Our target was a HEAT repeat domain-containing protein from Rhodospirillales.

Target sequence: MMARNNSLDSVEKARLLRGLAFRVHRKQPCPEALAEMLGEESRGGRHRIFSAALDLISEEGVLPALQAIDLIGDEAAAIMAAVLDANDHRLLSAALGRLADHIERTA

Starting nanobody, numbered sequentially along the chain: QLQLVESGGGLVQAGGSLRLSCTASGSTKYMGWFRQGPGKEREFVASIVWSSGSTYYVDSVKGRFTISRDNAKNTLYLQMNSLKSEDTAVYYCAAALDLLSLGDFHWGKGTRVTVSS

Predicted complex (target, then binder):
Amino acid sequence: MMARNNSLDSVEKARLLRGLAFRVHRKQPCPEALAEMLGEESRGGRHRIFSAALDLISEEGVLPALQAIDLIGDEAAAIMAAVLDANDHRLLSAALGRLADHIERTA
Amino acid sequence: QLQLVESGGGLVQAGGSLRLSCTASGSTKYMGWFRQGPGKEREFVASIVWSSGSTYYVDSVKGRFTISRDNAKNTLYLQMNSLKSEDTAVYYCAAALDLLSLGDFHWGKGTRVTVSS
Repeated sequence: MMARNNSLDSVEKARLLRGLAFRVHRKQPCPEALAEMLGEESRGGRHRIFSAALDLISEEGVLPALQAIDLIGDEAAAIMAAVLDANDHRLLSAALGRLADHIERTA
Repeated sequence: QLQLVESGGGLVQAGGSLRLSCTASGSTKYMGWFRQGPGKEREFVASIVWSSGSTYYVDSVKGRFTISRDNAKNTLYLQMNSLKSEDTAVYYCAAALDLLSLGDFHWGKGTRVTVSS
């Protein structure tokens, strides 16, 4: 099994989450911001792990896409659903930053 | 320290109903139910944002389970109807003091639900 070639490490996960938090803080709609970031990452040679998440953004939404690339675990996803439903870009940006911090703390 | 006390679990036949309760010793902003079946990882069941009353459910329980709250008593409820054997689990009450906690839950001891055929 070649897991490392097809998975993100904790530094990469945190970078993606912080990049998303920055875009959301500047009021880019989260689905657009995530799609743009994953599109750029896909062109960087990890097409397989990002293509499923890209499809999920349009078909299922942001949260399933984040779960598909393991940016968020099941317990945090429960709260993130409430954060997304709040429709508050500052709250969402803060939550994404805290998620990145958590990933680095537990790496 | 926040304390969570669950009750209401028990043995019930498939198709039956149970109501779980969880009382919190202080204010919280997010409360929910998780469950852990035999040999499985703990999974989300349902939750409520305390201020707005917004509710969220895992798909497998939608239409069968109803989460609700009593603000005056700091008590969370889970009404479980049309129970199935796959609902057999220890049910845990969980609370977060704010929405930025992101899964750093306070946990109850759990209450066991066994659904027999």

All structures and effects came from comparing computed models of the complex, and none was measured.

## Variant 1: Tyr30Gly

Let's begin with Tyr30Gly. In the starting nanobody, our first template, Tyr30 hydrogen-bonded to the backbone of target Ala78 and rested against target Ile79. The substitution made predicted binding much weaker.

The variant could not be placed reliably on the target. Glycine removes the whole side chain and loosens the backbone, and either could have hurt. The template stayed unchanged.

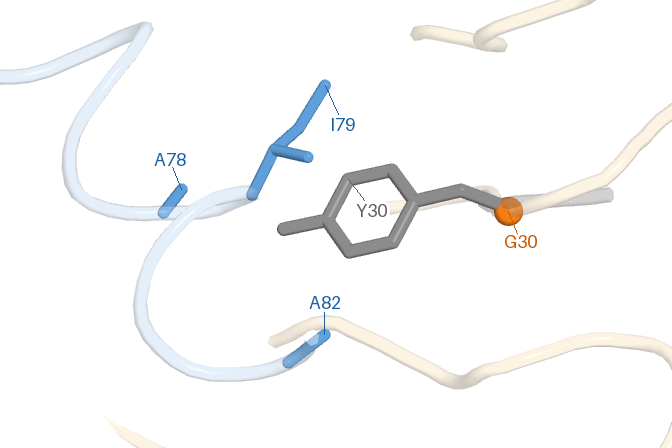
Tyr30Gly laid onto the template's pose, with the old side chain gray, the new residue orange, and target Ala78, Ile79 and Ala82 blue. Each close-up shows one of several predicted models, with close polar atoms joined by dashes; the text counts only contacts that most of the models share.

## Variant 2: Ala96Ile

Ala96Ile enlarged a binder residue that only grazed target Ile79. The predicted outlook for binding was negative, and alanine stayed.

No dependable binding geometry emerged, so the contacts offered no explanation. Perhaps isoleucine, which branches right beside the backbone, was an awkward shape for this spot.

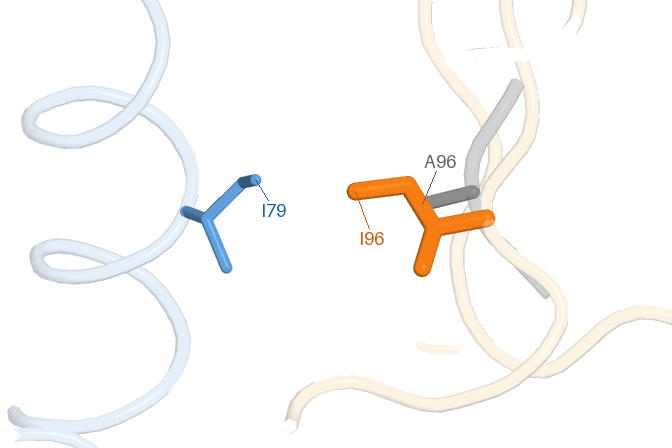
Ala96Ile beside target Ile79.

## Variant 3: Leu99Tyr/Gly103Ile

Next came Leu99Tyr/Gly103Ile. Binder Leu99 lay against target Ile79, while binder Gly103 just brushed target Ala76. Modelled engagement of the target was reduced relative to the template, and the pair was dropped.

The new complex was too uncertain to read. Both substitutions added bulk, and I could not tell you which was responsible.

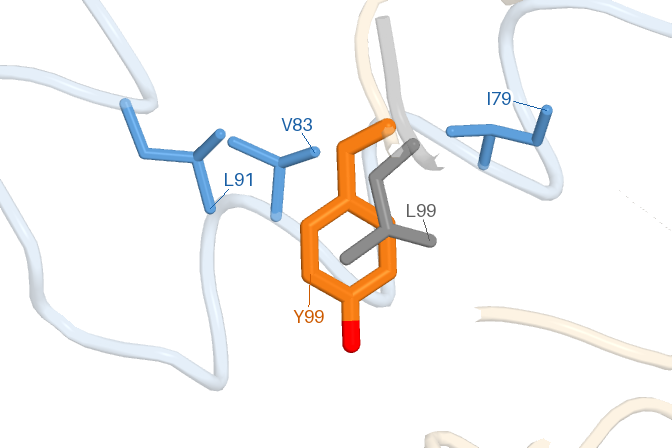
Leu99Tyr with target Ile79, Val83 and Leu91.

## Variant 4: Tyr30Phe/Leu99Val

Tyr30Phe/Leu99Val trimmed two binder residues that touched target Ile79, with the tyrosine also bonding to the backbone of target Ala78. Predicted binding worsened, so the template stood.

There was no trustworthy pose to inspect. Phenylalanine lacks the hydroxyl and valine has less reach than leucine, but this pairing could not show that both changes were harmful.

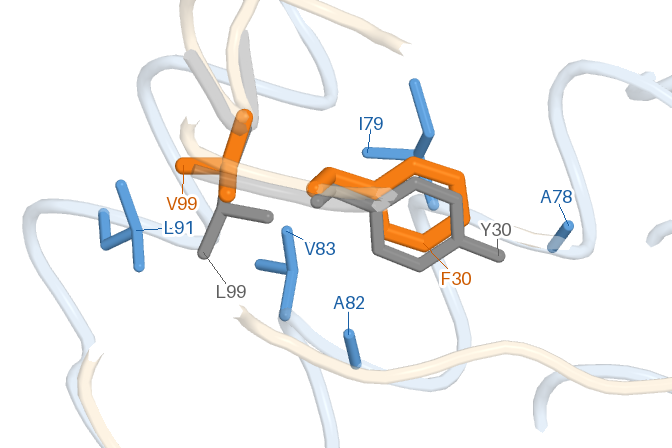
Tyr30Phe/Leu99Val with target Ala78, Ile79, Ala82, Val83 and Leu91.

## Variant 5: Tyr30Pro/Phe105Ile

Tyr30Pro/Phe105Ile replaced two of the binder's aromatic residues: Tyr30, at target Ala78 and Ile79, and Phe105, against target Glu75 and Ile79. As I read the prediction, this was a large loss for binding.

The variant found no convincing placement and was set aside. Losing both aromatic rings may have uncovered target Ile79, and proline may also have distorted its loop.

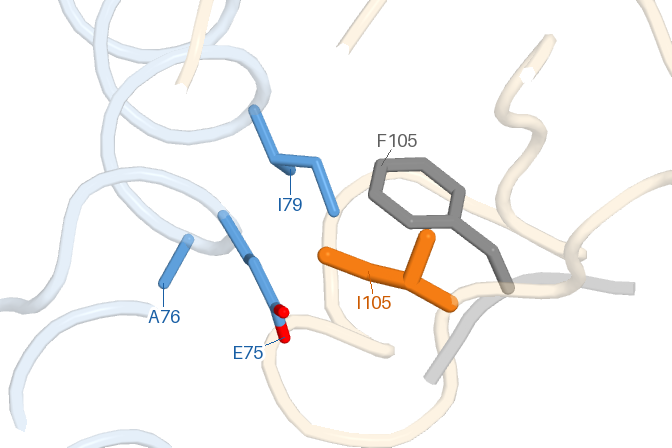
Phe105Ile with target Glu75, Ala76 and Ile79.

## Variant 6: Ser54Arg/Phe105Gln

Now consider Ser54Arg/Phe105Gln. Binder Ser54 hardly reached target Asp85, whereas binder Phe105 leaned on target Glu75 and Ile79. When introduced into the template, the pair impaired predicted binding and was not kept.

You might picture arginine pairing with that aspartate, but no reliable structure supported the idea. Exchanging a ring for a polar amide next to Ile79 was one plausible cost, though it was not tested alone.

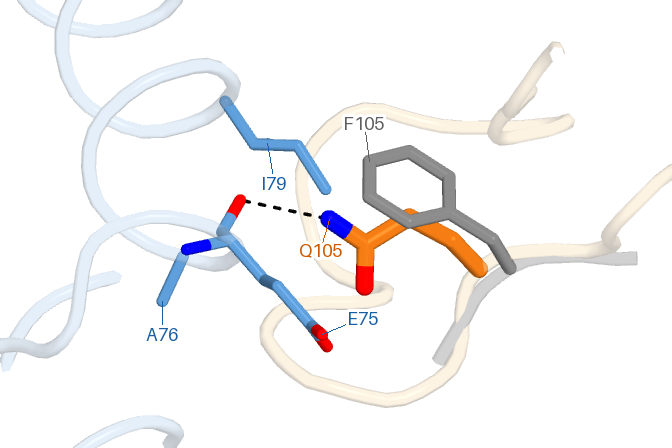
Phe105Gln with target Glu75, Ala76 and Ile79.

## Variant 7: Leu100Asp/Gly103His

Leu100Asp/Gly103His changed a binder leucine nestled among target Leu91, Ala94, Ala95 and Arg98, along with the glycine that skimmed target Ala76. Together they made computed binding much weaker, and neither was retained.

The pose was unresolved. I suspected the cost of putting a charge on a largely nonpolar patch, even with target Arg98 nearby, although the histidine could have contributed.

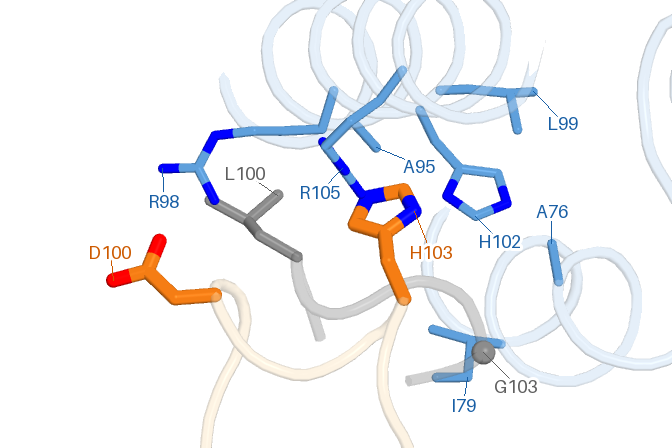
Leu100Asp/Gly103His laid onto the template's pose, near target Ala76, Ile79, Ala95, Arg98, Leu99 and His102.

## Variant 8: Leu99Phe

Leu99Phe changed only the binder leucine that sat against target Ile79. Here the computed binding outlook was unfavorable, so leucine remained.

The new contacts could not be assigned with confidence. Since phenylalanine is also hydrophobic, the position probably cared about size and shape as well as greasiness.

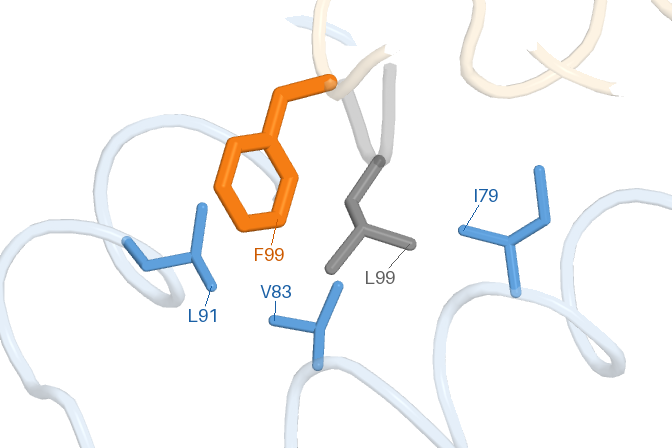
Leu99Phe laid onto the template's pose, with target Ile79, Val83 and Leu91.

## Variant 9: Leu102Met/Phe105Val

Then came Leu102Met/Phe105Val. Binder Leu102 touched Ile79, Ala95 and Leu99 of the target, and binder Phe105 covered target Glu75 and Ile79. Predicted engagement fell far below that of the template, which stayed in place.

No credible arrangement of the complex appeared. A more flexible methionine and a much smaller valine might have loosened the nonpolar cluster around Ile79, in proportions we could not separate.

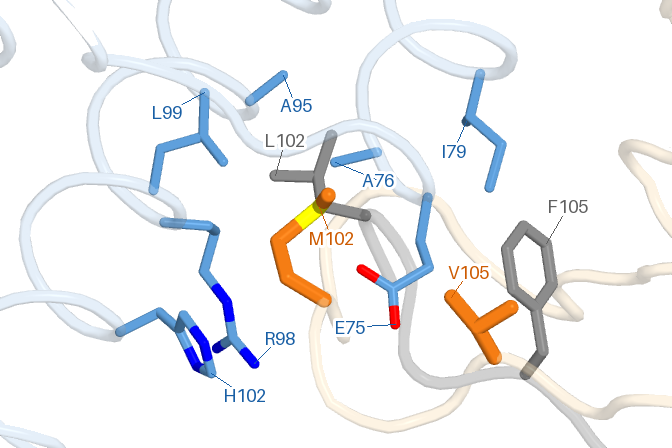
Leu102Met/Phe105Val with target Glu75, Ile79, Ala95 and Leu99.

## Variant 10: Gly103Phe/Phe105Trp

Gly103Phe/Phe105Trp enlarged both the binder glycine at the edge of target Ala76 and the ring lying on target Glu75 and Ile79. Modelled binding improved greatly, and this variant became the template.

Binder Phe103 now touched target Glu75, Ala76, Ile79, Leu99 and His102, while Trp105 kept the Ile79 contact and hydrogen-bonded to Glu75. Elsewhere, binder Phe44 reached target Glu75 and binder Val49 reached target Ala82. Binder Tyr56 met target Ala77 but left Ala82 and Asp85, giving up a hydrogen bond to the latter.

The phenylalanine probably filled empty space between two helical stretches of the target, while tryptophan supplied a donor for the glutamate. The credit belonged to the pair.

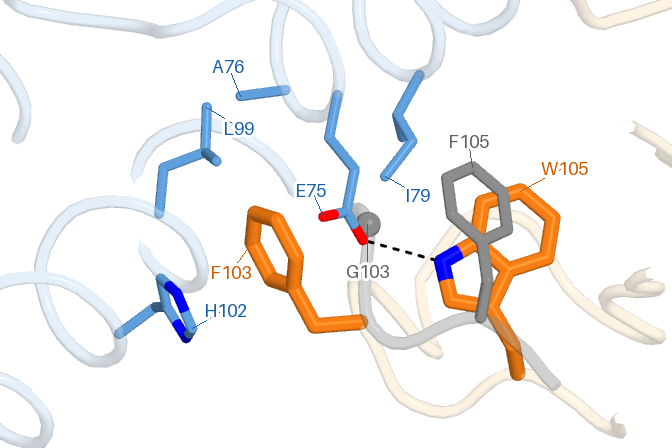
Gly103Phe/Phe105Trp with target Glu75, Ala76, Ile79, Leu99 and His102.

## Variant 11: Phe103Lys

Phe103Lys replaced the binder ring that spanned target Glu75, Ala76, Ile79, Leu99 and His102. To my eye, the prediction was a heavy loss for binding, and phenylalanine stayed.

The lysine variant had no well-defined pose. Although target Glu75 offered an opposite charge, this site apparently needed a broad nonpolar surface, which a slender, charged side chain could not provide.

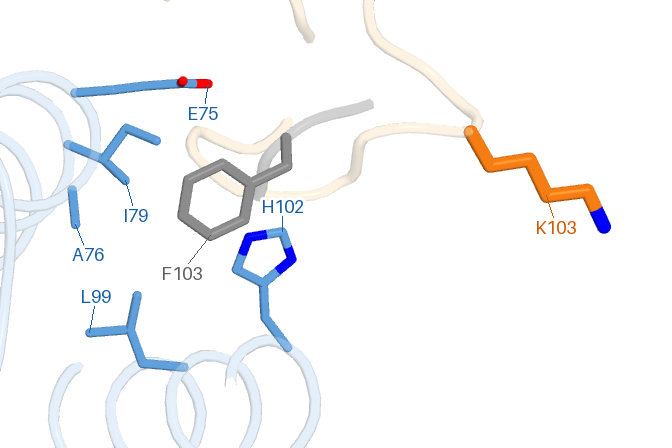
Phe103Lys laid onto the template's pose, with target Glu75, Ala76, Ile79, Leu99 and His102.

## Variant 12: Ser54Trp/Leu102Trp

Ser54Trp/Leu102Trp introduced two large rings. Binder Ser54 had only fleeting contact with target Asp85, while binder Leu102 sat among target Ile79, Ala95, Arg98 and Leu99. Placed in this binder, the pair severely impaired expected binding and was discarded.

Trp54 touched target Ala81. Trp102 reached target Ala76, Ile79, Met80, Ala95 and Arg98, and hydrogen-bonded to the Ala95 backbone. However, binder Phe103 lost target Ile79. The added contacts did not explain so large a drop, though Trp102 may have crowded its neighbor.

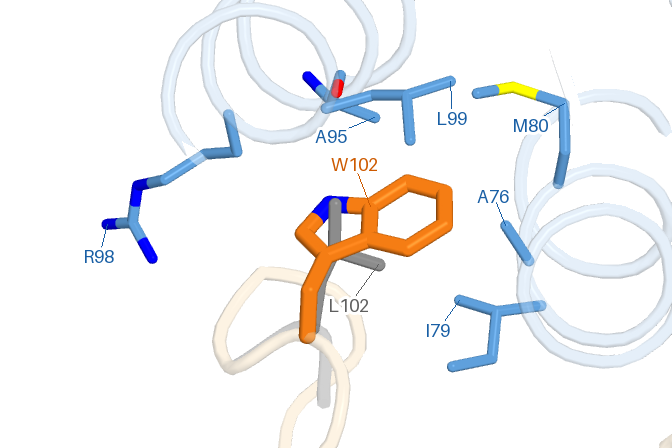
Leu102Trp with target Ala76, Ile79, Met80, Ala95, Arg98 and Leu99.

## Variant 13: Leu99Trp

Leu99Trp returned to binder position 99, where leucine in this template rested on target Ala82 and Val83. The substitution made predicted binding weaker and was not carried forward.

Tryptophan kept Ala82 but traded Val83 for target Leu91. Binder Asp104 gained a salt bridge with target Arg98, while binder Leu100 lost target Leu91 and Ala95. The ring seemed to take space from Leu100, at a price the salt bridge did not cover.

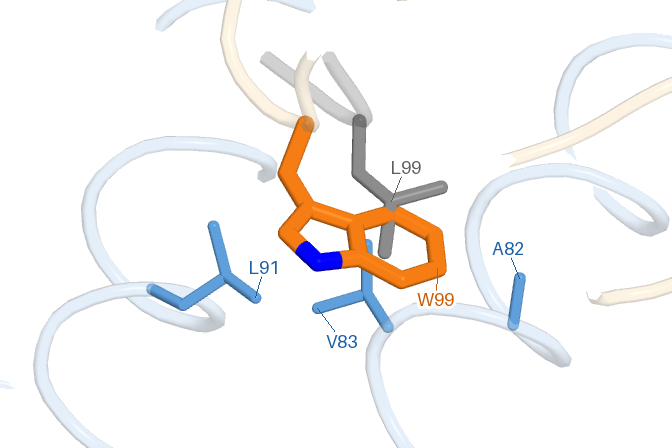
Leu99Trp with target Ala82, Val83 and Leu91.

## Variant 14: Tyr56Gln/Leu102Ile

Now take Tyr56Gln/Leu102Ile. Binder Tyr56 lay over target Ala77 and Ala78, and binder Leu102 met target Ile79, Ala95, Arg98 and Leu99. Computed binding worsened sharply, leaving the template as it was.

Gln56 kept both alanines and added target Asp74, but Ile102 retained only Ile79. Binder Tyr30 lost its bond to the target's Ala78 backbone and its contact with Ala82, and binder Phe44 also left Ala78. Moving the branch point at 102 may have undone the fit, although the glutamine could have shared the blame.

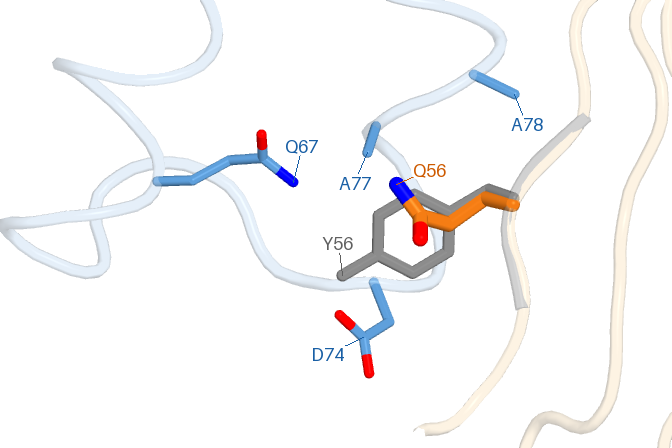
Tyr56Gln, with the old binder laid onto the new pose, near target Gln67, Asp74, Ala77 and Ala78.

## Variant 15: Leu99Val

Leu99Val, this time alone, shortened the binder side chain touching target Ala82 and Val83. The way I saw it, this was a major loss for predicted binding, and leucine was retained.

Valine touched target Val83 and Leu91 instead. Binder Tyr30 lost its bond to the backbone of target Ala78, and binder Phe103 slipped off target Ile79, suggesting a wider shift. With larger rings also faring poorly, leucine's intermediate size seemed to suit position 99.

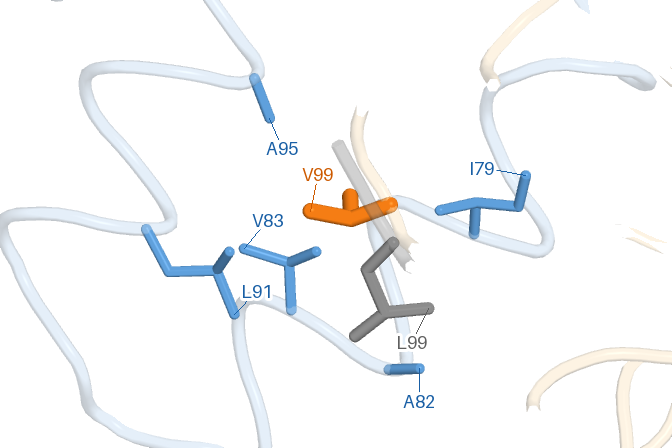
Leu99Val with target Ile79, Ala82, Val83, Leu91 and Ala95.

## Variant 16: Ala96Leu

Ala96Leu lengthened a binder residue that had no consistent contact with the target in this template. Once introduced, it improved predicted binding, and the variant became the template.

Leu96 reached target Ile79, binder Trp105 settled against target Glu75, and binder Phe103 gave up Ile79. Leucine probably filled a gap. It branches farther from the backbone than the isoleucine tried earlier, which may explain their opposite outcomes, but remember that the templates also differed.

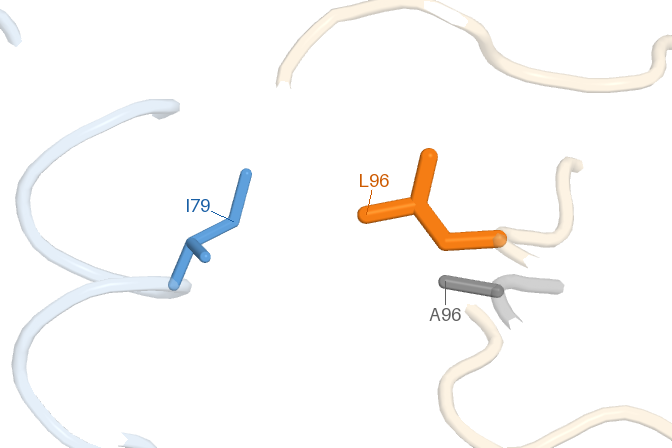
Ala96Leu beside target Ile79.

## Variant 17: Tyr30Phe/Trp105Tyr

Tyr30Phe/Trp105Tyr exchanged two binder rings. Tyr30 touched target Ile79 and hydrogen-bonded to the target backbone at Ala78 and Ile79. Trp105 lay against target Glu75 and Ile79, bonding to the glutamate. Modelled engagement improved over the template, and both substitutions were carried forward.

Phe30 rested on Ala78 and Ile79, and Tyr105 kept its contact and bond with Glu75, though it and binder Leu102 left Ile79. Binder Ser52 gained a hydrogen bond to target Asp85, and binder Tyr56 gained bonds to target Gln67 and Asp74 while leaving Ala81.

So the hydroxyl at 30 was dispensable here. The smaller rings may together have let the binder settle closer to these polar partners.

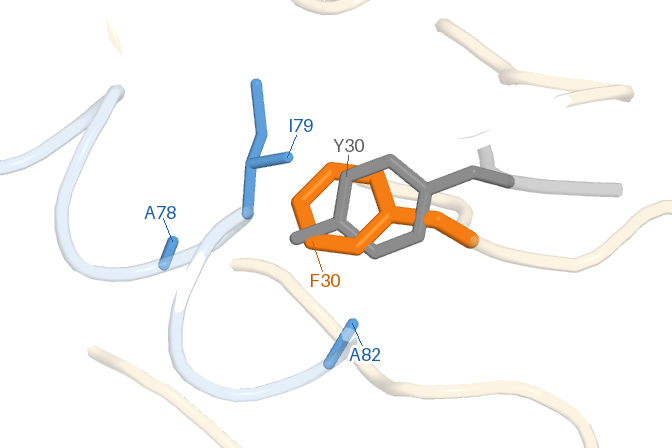
Tyr30Phe with target Ala78, Ile79 and Ala82.

## Variant 18: Phe30Ile/Tyr56His

Phe30Ile/Tyr56His altered the binder ring on target Ala78 and Ile79, plus the tyrosine that bonded to target Gln67 and Asp74 and covered Asp74, Ala77 and Ala78. In this binder, the pair impaired predicted binding, and the template held.

Ile30 kept the same partners, but His56 retained only the alanines. Binder Phe44 lost target Ala78, binder Val58 lost target Asp74, and binder Ser52 lost its bond to target Asp85. Histidine was probably too short to replace the tyrosine's bonds, though a cost from isoleucine could not be excluded.

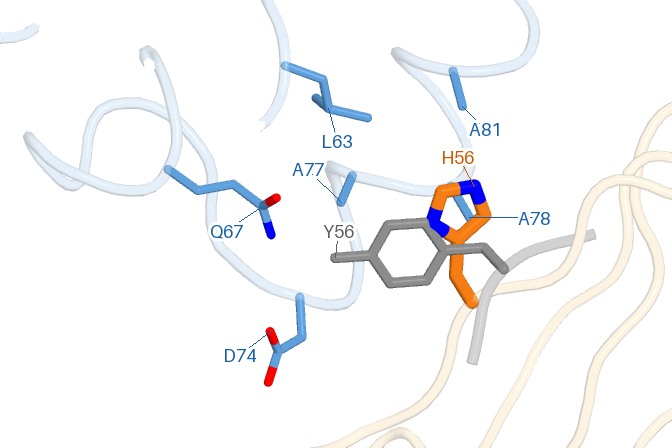
Tyr56His with target Gln67, Asp74, Ala77 and Ala78.

## What the predictions favored

The best design was variant 17, which carried Tyr30Phe/Ala96Leu/Gly103Phe/Phe105Tyr relative to the start. Its predicted binding was far better than the starting nanobody's, and its interface was modelled with confidence.

Final sequence: QLQLVESGGGLVQAGGSLRLSCTASGSTKFMGWFRQGPGKEREFVASIVWSSGSTYYVDSVKGRFTISRDNAKNTLYLQMNSLKSEDTAVYYCAALLDLLSLFDYHWGKGTRVTVSS

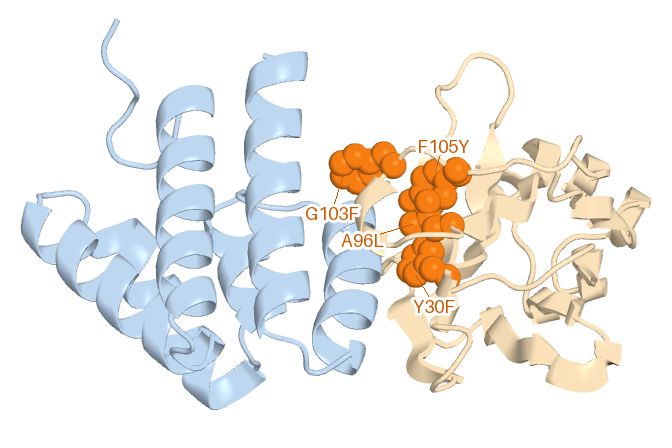
The whole final complex, with the target pale blue, the binder pale orange, and side chains that differ from the start as orange spheres.

So what did this target want? The predictions favored closely fitted nonpolar cover around target Ile79, supplied by binder Phe30, Leu96 and Phe103, with Phe103 also bridging to target Leu99 and His102. Beside these, they favored leucines at binder positions 99, 100 and 102, facing target Ala82, Val83 and the helical stretch from Leu91 to Leu99.

Around that core, they favored aromatic residues able to hydrogen-bond: tyrosine or tryptophan at binder 105 for target Glu75, and tyrosine at binder 56 for target Gln67 and Asp74. Binder Ser52 and Ser54 added bonds to target Asp85. Single substitutions tested only binder positions 30, 96, 99 and 103, so treat the other preferences as more tentative.

The predictions argued against glycine at binder 30, lysine at 103, and valine or an aromatic ring at 99. Paired substitutions also cautioned against aspartate at 100, reshaping the leucine at 102, and removing the ring at 105. Extra bulk appeared to help where it filled a gap, and to hurt where a leucine already fitted.